# A nanobody against a Bacteroidales O-methyltransferase

An arginine projects from a helix of the target, a Bacteroidales O-methyltransferase, and meets acidic side chains from the starting nanobody's binding loops CDR1 and CDR3. All structures and outcomes here are computed predictions about the interface, not measurements.

Target sequence: MARPHRVLELGTFSGYSALCLAEGLASEADEVHTVEIDDEAEPFIRGWFDRSPLGKRIRLHIGDAFDVVPQISTEPWDMVYIDANKRHYVGYLDMILPLMSPGGYIIADNTLWSGKVADDEALRHDPQARGVAEFNERVARDPRLETVILPLRDGLSLIRVVPA

Starting nanobody: QVQLQESGGGLVQAGGSLRLSCAASGSTISRMDLGWYRQAPGKQRELVAAIYLYISPYYANSVKGRFTISRDNAANTVYLQMNSLKPEDTAVYYCNVERVLLSGSVISYWGQGTQVTVSS

Predicted starting complex, target first:
């Protein structure tokens, strides 16, 4: 996998993963774009980035991902990292697929969800478990996508967008 | 802030139908997940039906094929169509809406409930 130039992260949280993604960028001119809805977290996240030399390569966007992402997708994405509310994973997939570079990667975290995606009782009562299960099914059946789920932490899906 | 007002409950004979309405005010529900819960006397509150923005709807096994949840975004209203009602459906029915946050948490809003009583 070549080092990416344009990287999108959905779910900034503490900012640690955005810094890790920035280490992987192809050049010093490239940036990670990370989206967070919690405006109360903004000063903490920006303070964290200010203390790191990689922070200059991170653009933090505060807002609803479904509003923000279309506004900042002026060029295709080489890599999209998803670590957000699992109820919306299918929604994120539908939004970002047409915005991806051919051969680009989608990385989705927590896609094994402590085994709940295979548990009928959990699926009945946990909408995040159902969100991940439906995401996994959608990704698995799409002939435009090549997917492997790595058994790291709570599941890490590596999804390659195959050129048509 | 979202405020929810249920209506359409009442007394109905077994086999009958009711349509519950839940009018929302304060914010639009168009980007929210929607649900109906019920609580019978002496029982825990249970989820009856839900519609979500991006995943398939949920129906409790006891109501599948008989109940239909729907939304009308122009009217900012959630509905529960209840057909083929049984005495076991007797409960207070509560409207619920949830705004799903990127972080994994939700902001949840509840109505005050409407009584449905199904006579045999």
């Amino acid at each position: 996998m070549a080092r990416p130039h344009r990287v999108l992260e959905l779910g900034t949280f503490s900012g640690y993963s955005a810094l890790c993604l920035a280490e992987g960028l192809a050049s010093e001119a490239d940036e990670v774009h990370t989206v967070e809805i919690d405006d109360e977290a903004e000063p903490f996240i920006r303070g964290w980035f200010d203390r790191s030399p990689l922070g200059k390569r991170i653009r933090l966007h505060i807002g609803d991902a479904f509003d923000v992402v279309p506004q900042i997708s002026t060029e295709p994405w080489d890599m999209v990292y998803i670590d957000a509310n699992k109820r919306h994973y299918v929604g994120y997939l539908d939004m970002i697929l047409p915005l991806m570079s051919p051969g680009g990667y989608i990385i989705a975290d927590n896609t094994l969800w402590s085994g709940k995606v295979a548990d009928d009782e959990a699926l009945r009562h946990d909408p995040q478990a159902r969100g991940v299960a439906e995401f996994n099914e959608r990704v698995a059946r799409d002939p435009r996508l090549e997917t492997v789920i790595l058994p790291l932490r709570d599941g890490l899906s590596l999804i390659r967008v195959v050129p048509a | 802030q979202v405020q929810l007002q249920e209506s359409g409950g009442g007394l109905v004979q077994a086999g009958g139908s009711l349509r519950l309405s839940c009018a929302a005010s304060g914010s639009t529900i168009s980007r929210m997940d929607l649900g109906w819960y019920r609580q019978a006397p002496g029982k825990q509150r249970e989820l009856v039906a839900a519609i979500y923005l991006y995943i398939s709807p949920y129906y409790a096994n006891s109501v599948k094929g008989r109940f239909t949840i729907s939304r009308d975004n122009a009217a900012n209203t959630v509905y529960l169509q209840m057909n083929s009602l049984k005495p076991e459906d007797t409960a207070v029915y509560y409207c619920n809406v949830e705004r799903v946050l990127l972080s994994g948490s939700v902001i949840s809003y509840w109505g005050q409930g409407t009584q449905v009583t199904v006579s045999s």

Numbering is sequential along each chain and follows no antibody scheme. Each mutant is made from the incumbent, the best design so far, and compared with it.

## R31H and Y52R

The binder's Arg31 in CDR1 forms salt bridges with target Asp64 and Asp67, and its Tyr52 in CDR2 rests on target Pro127. Is R31H with Y52R an upgrade or a downgrade?

A large predicted downgrade, with no reliable binding position. Losing the salt bridges or the ring against proline could be responsible.

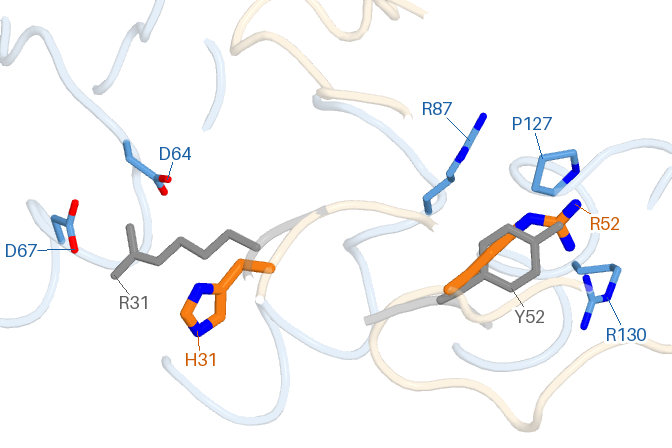
R31H and Y52R are overlaid on the earlier pose, with old side chains gray, new ones orange, and target residues, including Asp64, Asp67 and Pro127, blue. Dashes in these pictures mark polar contacts in a single prediction; the text goes by what most predictions agree on, which may be fewer bonds.

## S56R and G104R

Ser56 in CDR2 hydrogen-bonds to target Arg130 and Glu134, while Gly104 in CDR3 has a backbone hydrogen bond to target Asn85. Should I worry that S56R and G104R might wreck binding?

No, they should enhance it, and this mutant becomes the incumbent. Arg56 forms salt bridges with target Glu134 and Glu137. Arg104 pairs with target Asp83, hydrogen-bonds to Asn110 and makes a backbone bond to Gln128, despite the nearby positive Lys86. Either set of contacts might explain the gain.

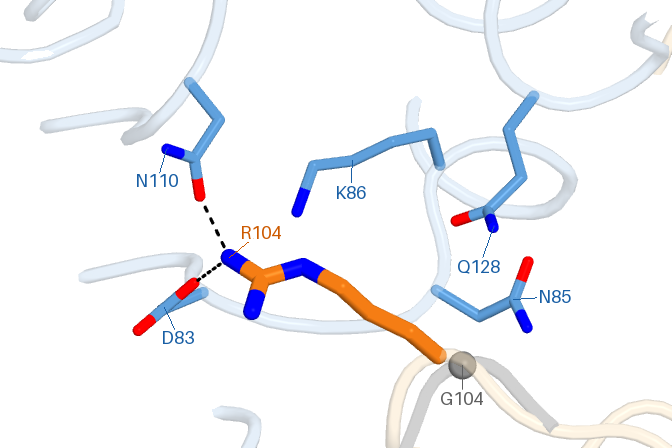
G104R is shown with target Asp83, Lys86, Asn110 and Gln128.

## R56S and R104S

Do R56S and R104S, which remove those arginines from target Glu134, Glu137 and Asp83, hurt binding?

No, predicted binding is essentially unchanged, and the incumbent stays. Ser56 bonds to target Arg130 and Glu134, and Ser104 keeps the backbone bond to target Gln128. This mutant differs from the start only at position 104, so replacing that glycine may have mattered more than adding charge.

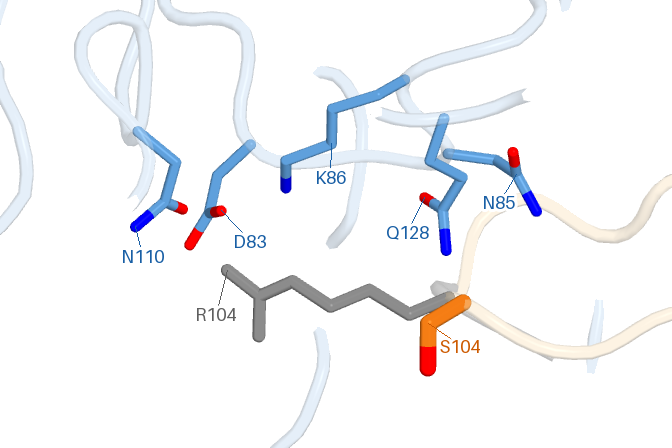
R104S is shown with target Asp83, Lys86 and Gln128.

## Y58D and V106E

Tyr58 in CDR2 lies against target Arg124 and Arg130, and Val106 in CDR3 grazes target Asn85 and Arg87. Is Y58D with V106E an upgrade or a downgrade?

A predicted upgrade, and both are carried forward. Asp58 forms a salt bridge with target Arg130 and a hydrogen bond with His125. Glu106 pairs with target Arg87 and bonds to Asn85. Acids plausibly suit these arginine-rich patches, though their separate contributions are unresolved.

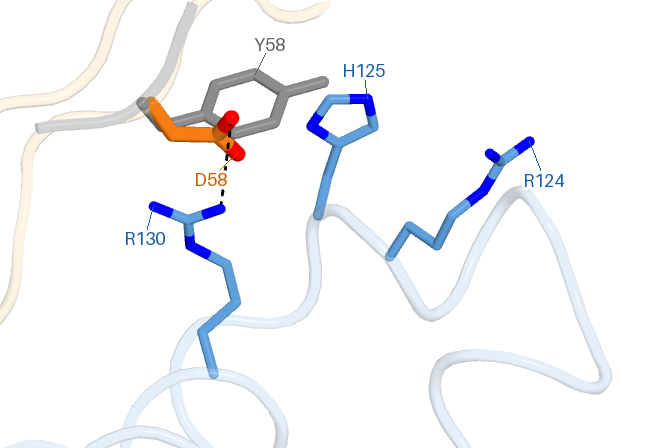
Y58D appears beside target Arg124, His125 and Arg130.

## R31Y, L53N and I55K

Binder Arg31 pairs with target Asp64 and Asp67. In CDR2, Leu53 brushes target His88, and Ile55 nestles against target Pro127, Arg130, Gly131 and Glu134. Should I fear for binding with R31Y, L53N and I55K?

Yes, it is predicted to worsen sharply, and no dependable pose emerges. Tyrosine cannot replace the salt bridges, and lysine would bring positive charge near target Arg130, so several causes are plausible.

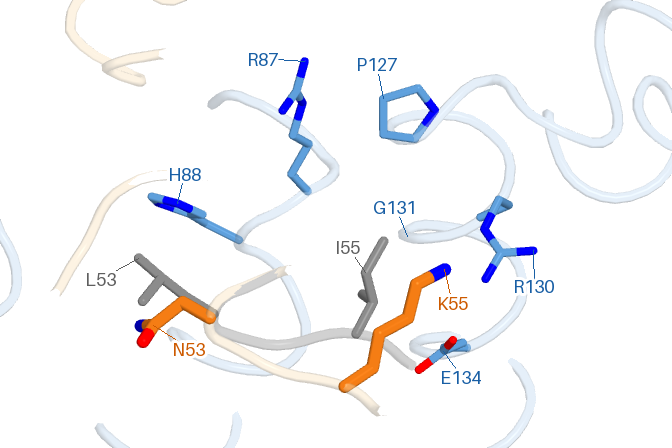
I55K and L53N are overlaid on the earlier pose near target His88, Pro127, Arg130 and Glu134.

## Y54R and L102N

Tyr54 in CDR2 sits against target Phe66, His88 and Gly91, and Leu102 in CDR3 against target Gly11, Glu36 and Ile37. Do Y54R and L102N hurt binding?

Yes, they badly hurt modelled binding. Arg54 gains a salt bridge to target Asp67, and Asn102 bonds to target Asp38, but the pose shifts and binder Tyr52 and Ile55 leave target Pro127. The new polar contacts apparently cannot repay the lost packing.

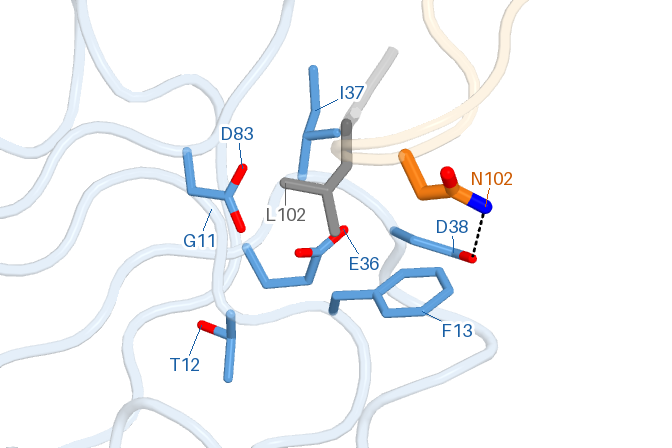
L102N is shown with target Gly11, Glu36, Ile37 and Asp38.

## Y52P, D58G and E98N

Binder Tyr52 covers target Pro127, Asp58 holds target His125 and Arg130, and Glu98 in CDR3 pairs with target Arg87. Are Y52P, D58G and E98N together an upgrade or a downgrade?

A steep computed downgrade, and the nanobody cannot be placed with confidence. Removing the acids probably costs attraction to the target's arginines, while proline and glycine may also distort CDR2.

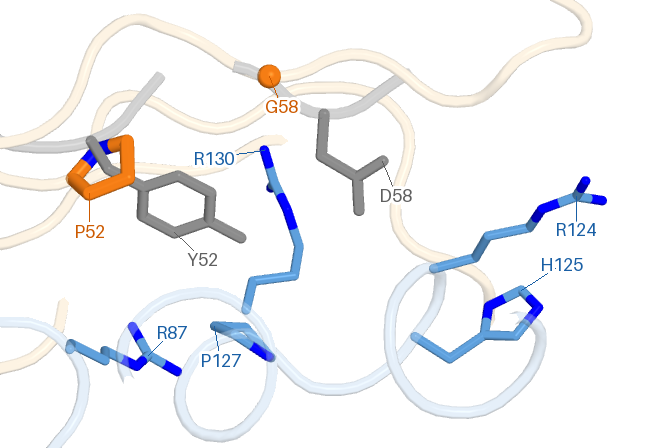
D58G and Y52P are shown with target His125, Pro127 and Arg130.

## V100H and R104A

Val100 in CDR3 fits against target Asn85, Arg87 and His88. Binder Arg104 lies near target Lys86, with a backbone bond to Gln128. Is there reason to worry about V100H with R104A?

Yes, binding is expected to be much weaker. His100 hydrogen-bonds to target Arg87, but binder Glu98 loses its salt bridge to that arginine, and Ala104 only skims target Asn85 and Gln128. Histidine may crowd a space suited to valine, though the alanine could share the blame.

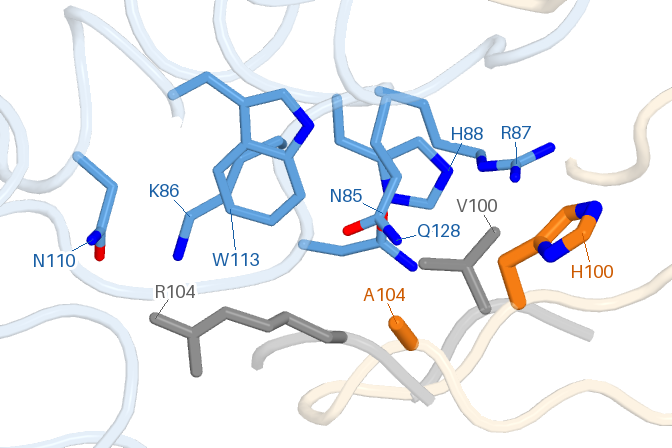
V100H and R104A appear among target Asn85, Arg87, His88 and Gln128.

## Y54F and S105G

Binder Tyr54 meets target Phe66, His88 and Gly91, and Ser105 in CDR3 has a backbone bond to target Asn85. Do Y54F and S105G hurt binding?

No, computed binding holds about level, and the incumbent stays. Phe54 keeps the same neighbors and Gly105 the same backbone bond, suggesting that neither lost hydroxyl contributes much.

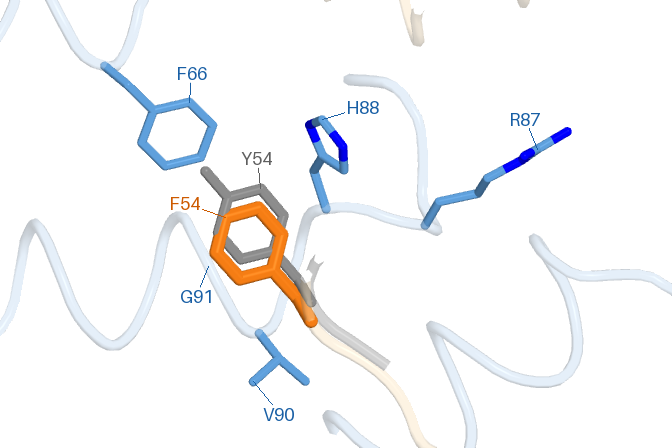
Y54F is shown with target Phe66, His88 and Gly91.

## L101Q and E106N

Leu101 in CDR3 lightly touches target Ile37 and Asn85, while Glu106 engages target Asn85 and Arg87. Is L101Q with E106N an upgrade or a downgrade?

Neither; it is a predicted sideways move and is not kept. Gln101 adds a backbone bond to target Asn85, and Asn106 still bonds to that residue but gives up the salt bridge. That bridge seems dispensable, unless the new contacts offset its loss.

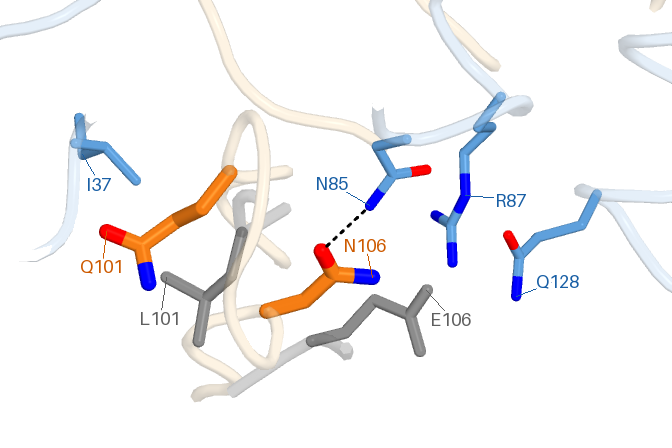
E106N and L101Q appear with target Ile37, Asn85 and Arg87.

## Y52V and S103N

Binder Tyr52 leans on target Pro127, and Ser103 in CDR3 just reaches target Ala84. Should I worry that Y52V and S103N might wreck binding?

Yes, predicted binding falls steeply, with no trustworthy pose. Valine may be too short to replace the ring, or asparagine may fit poorly near target Ala84.

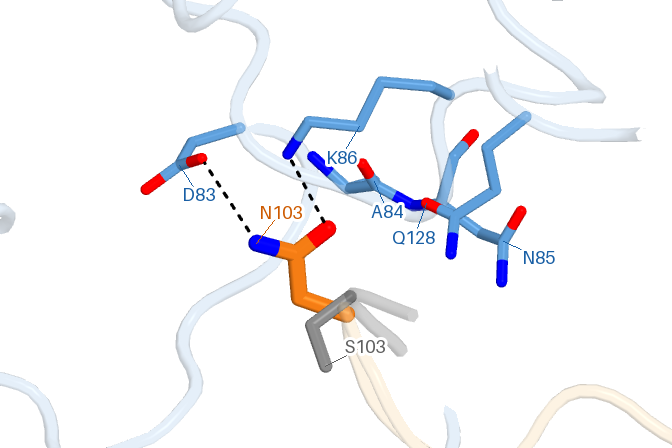
S103N is shown with target Asp83, Ala84 and Asn85.

## Y52N and L101D

Y52N removes the binder's ring from target Pro127, and L101D replaces a leucine that grazes target Ile37 and Asn85. Does the pair hurt binding?

Yes, modelled binding suffers greatly, and the placement is uncertain. Target Glu36 might repel the new aspartate. Every mutant lacking Tyr52 so far has fared badly, which points to the ring, although it never changes alone.

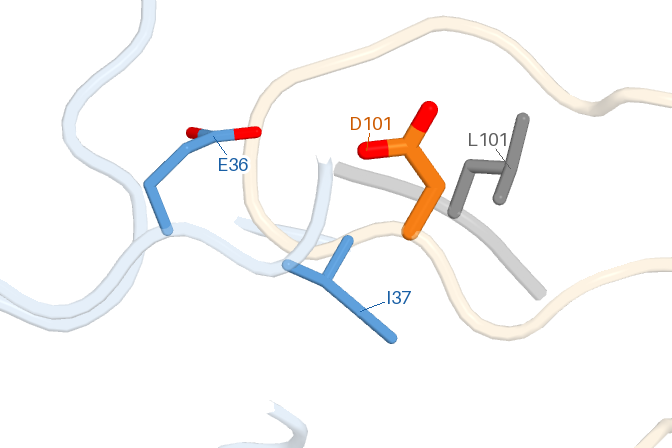
L101D appears beside target Glu36 and Ile37.

## Y54F and S103T

Binder Tyr54 contacts target Phe66, His88 and Gly91, while Ser103 hardly meets target Ala84. Is Y54F with S103T an upgrade or a downgrade?

Neither, by prediction, so the incumbent remains. Phe54 again preserves the packing, and Thr103 gains a backbone bond to target Asn85. The ring appears to be the useful part of Tyr54.

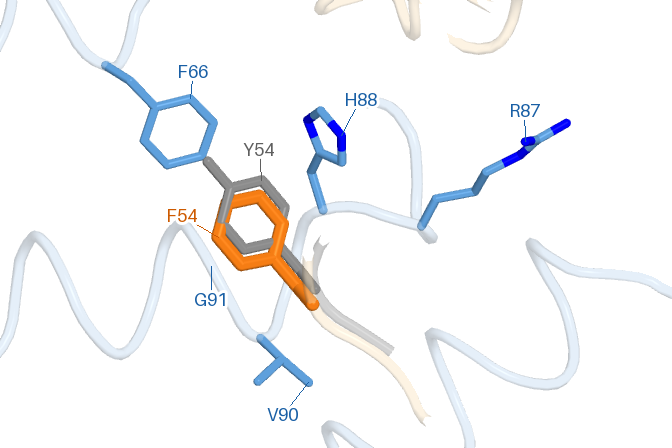
Y54F appears among target Phe66, His88, Val90 and Gly91.

## L101I, L102G and E106V

In CDR3, Leu101 brushes target Ile37 and Asn85, Leu102 lies against target Gly11, Glu36 and Ile37, and Glu106 bonds to target Asn85 and Arg87. Should L101I, L102G and E106V worry me?

No, they are predicted to enhance binding, and this mutant becomes the incumbent. Gly102 makes a backbone bond to target Asn85, and binder Ser103 settles onto target Ala84. The new Ile101 and Val106 make only glancing contact. Glycine may let the loop seat more closely, but no mutant isolates it. The loss of Glu106 also hints that Asp58 was the more useful of the added acids.

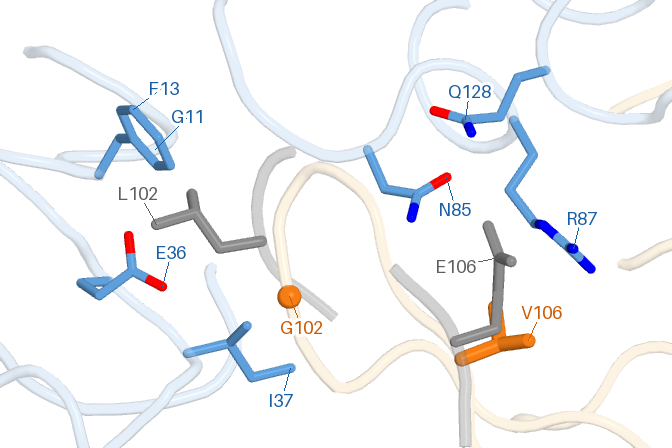
L102G and E106V are shown with target Glu36, Ile37, Asn85 and Arg87.

## I55F and S105G

Binder Ile55 now rests on target Arg130, Gly131 and Glu134, and Ser105 skims target Asn85. Do I55F and S105G hurt binding?

Yes, predicted binding is far worse. Phe55 additionally reaches target Arg87 and Pro127, but binder Arg56 loses its packing and backbone bond with target Glu134 and sits near the positive Arg130. Gly105 still skims target Asn85. Since S105G was tolerated earlier, the bulky ring is the likelier cause.

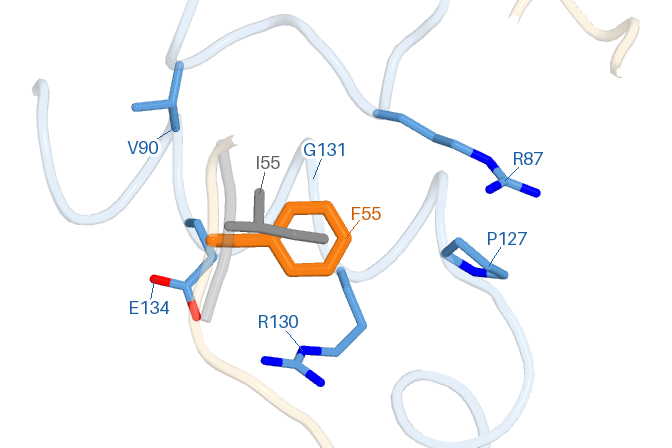
I55F is shown with target Pro127, Arg130, Gly131 and Glu134.

## L53S, D58E and S105Y

Binder Leu53 and Ser105 have faint contact with target His88 and Asn85 respectively, while Asp58 grips target His125 and Arg130. Are L53S, D58E and S105Y an upgrade or a downgrade?

A major predicted downgrade. No convincing pose is found, so contacts cannot explain it. The longer acid might overshoot its partners, or tyrosine might crowd CDR3.

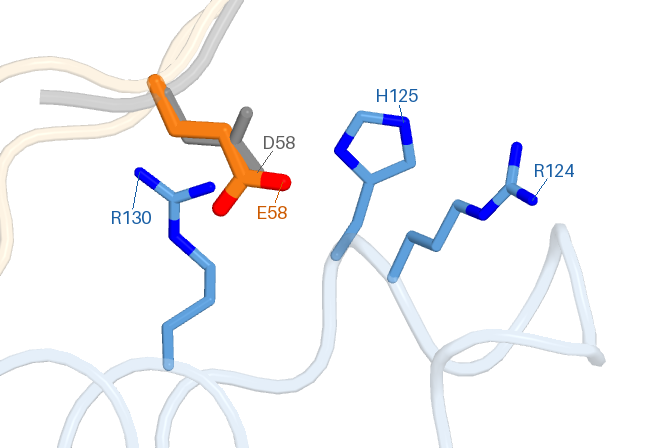
D58E is overlaid on the earlier pose beside target Arg124, His125 and Arg130.

## Y54E, R104Y and V106Y

Binder Tyr54 sits against target Phe66, His88 and Gly91, Arg104 now rests on target Phe13, and Val106 grazes target Asn85 and Arg87. Should I be concerned about Y54E, R104Y and V106Y?

Yes, binding is predicted to worsen greatly. Tyr104 finds target Trp113 and Tyr106 meets target Arg87, but Glu54 leaves target Phe66 and His88 and lies near the negative Asp94. Binder Ile55 also loses packing. Trading the ring at 54 for a repelled charge probably contributes.

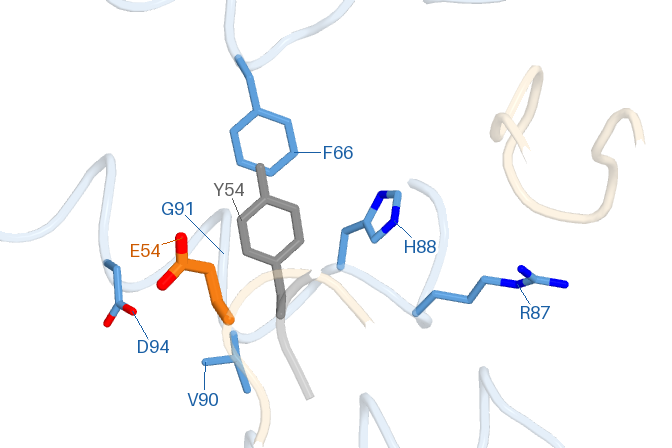
Y54E is shown with target Phe66, His88, Gly91 and Asp94.

## What does this target want from a binder?

The best design overall carries S56R, Y58D, L101I, L102G and G104R. It is predicted to bind far better than the start, with a confidently modelled interface.

Final nanobody: QVQLQESGGGLVQAGGSLRLSCAASGSTISRMDLGWYRQAPGKQRELVAAIYLYIRPDYANSVKGRFTISRDNAANTVYLQMNSLKPEDTAVYYCNVERVIGSRSVISYWGQGTQVTVSS

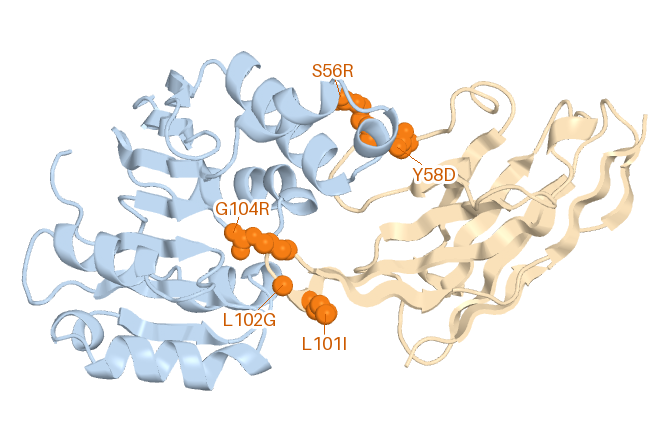
The final complex shows the target in pale blue and the binder in pale orange, with side chains that differ from the start as orange spheres.

The predictions favor close packing by CDR2: tyrosine at 52 on target Pro127, tyrosine or phenylalanine at 54 against target Phe66 and His88, and isoleucine at 55 beside target Gly131. Complementary charges surround this core. Binder Arg31 faces target Asp64 and Asp67, binder Asp33 and Glu98 share target Arg87, and binder Asp58 meets target Arg130.

In CDR3, they favor a compact valine at 100 and a backbone that reaches target Asn85, as it does with glycine at 102. Binder positions 56 and 104 do about equally well as a pair of arginines or serines, and 106 needs no charge.

The predictions argue against removing the rings at 52 and 54, enlarging 55 or 100, or disturbing the charge pairs at 31, 58 and 98, although each warning is inferred from substitutions made together. New contacts seem a poor trade when they displace this existing fit.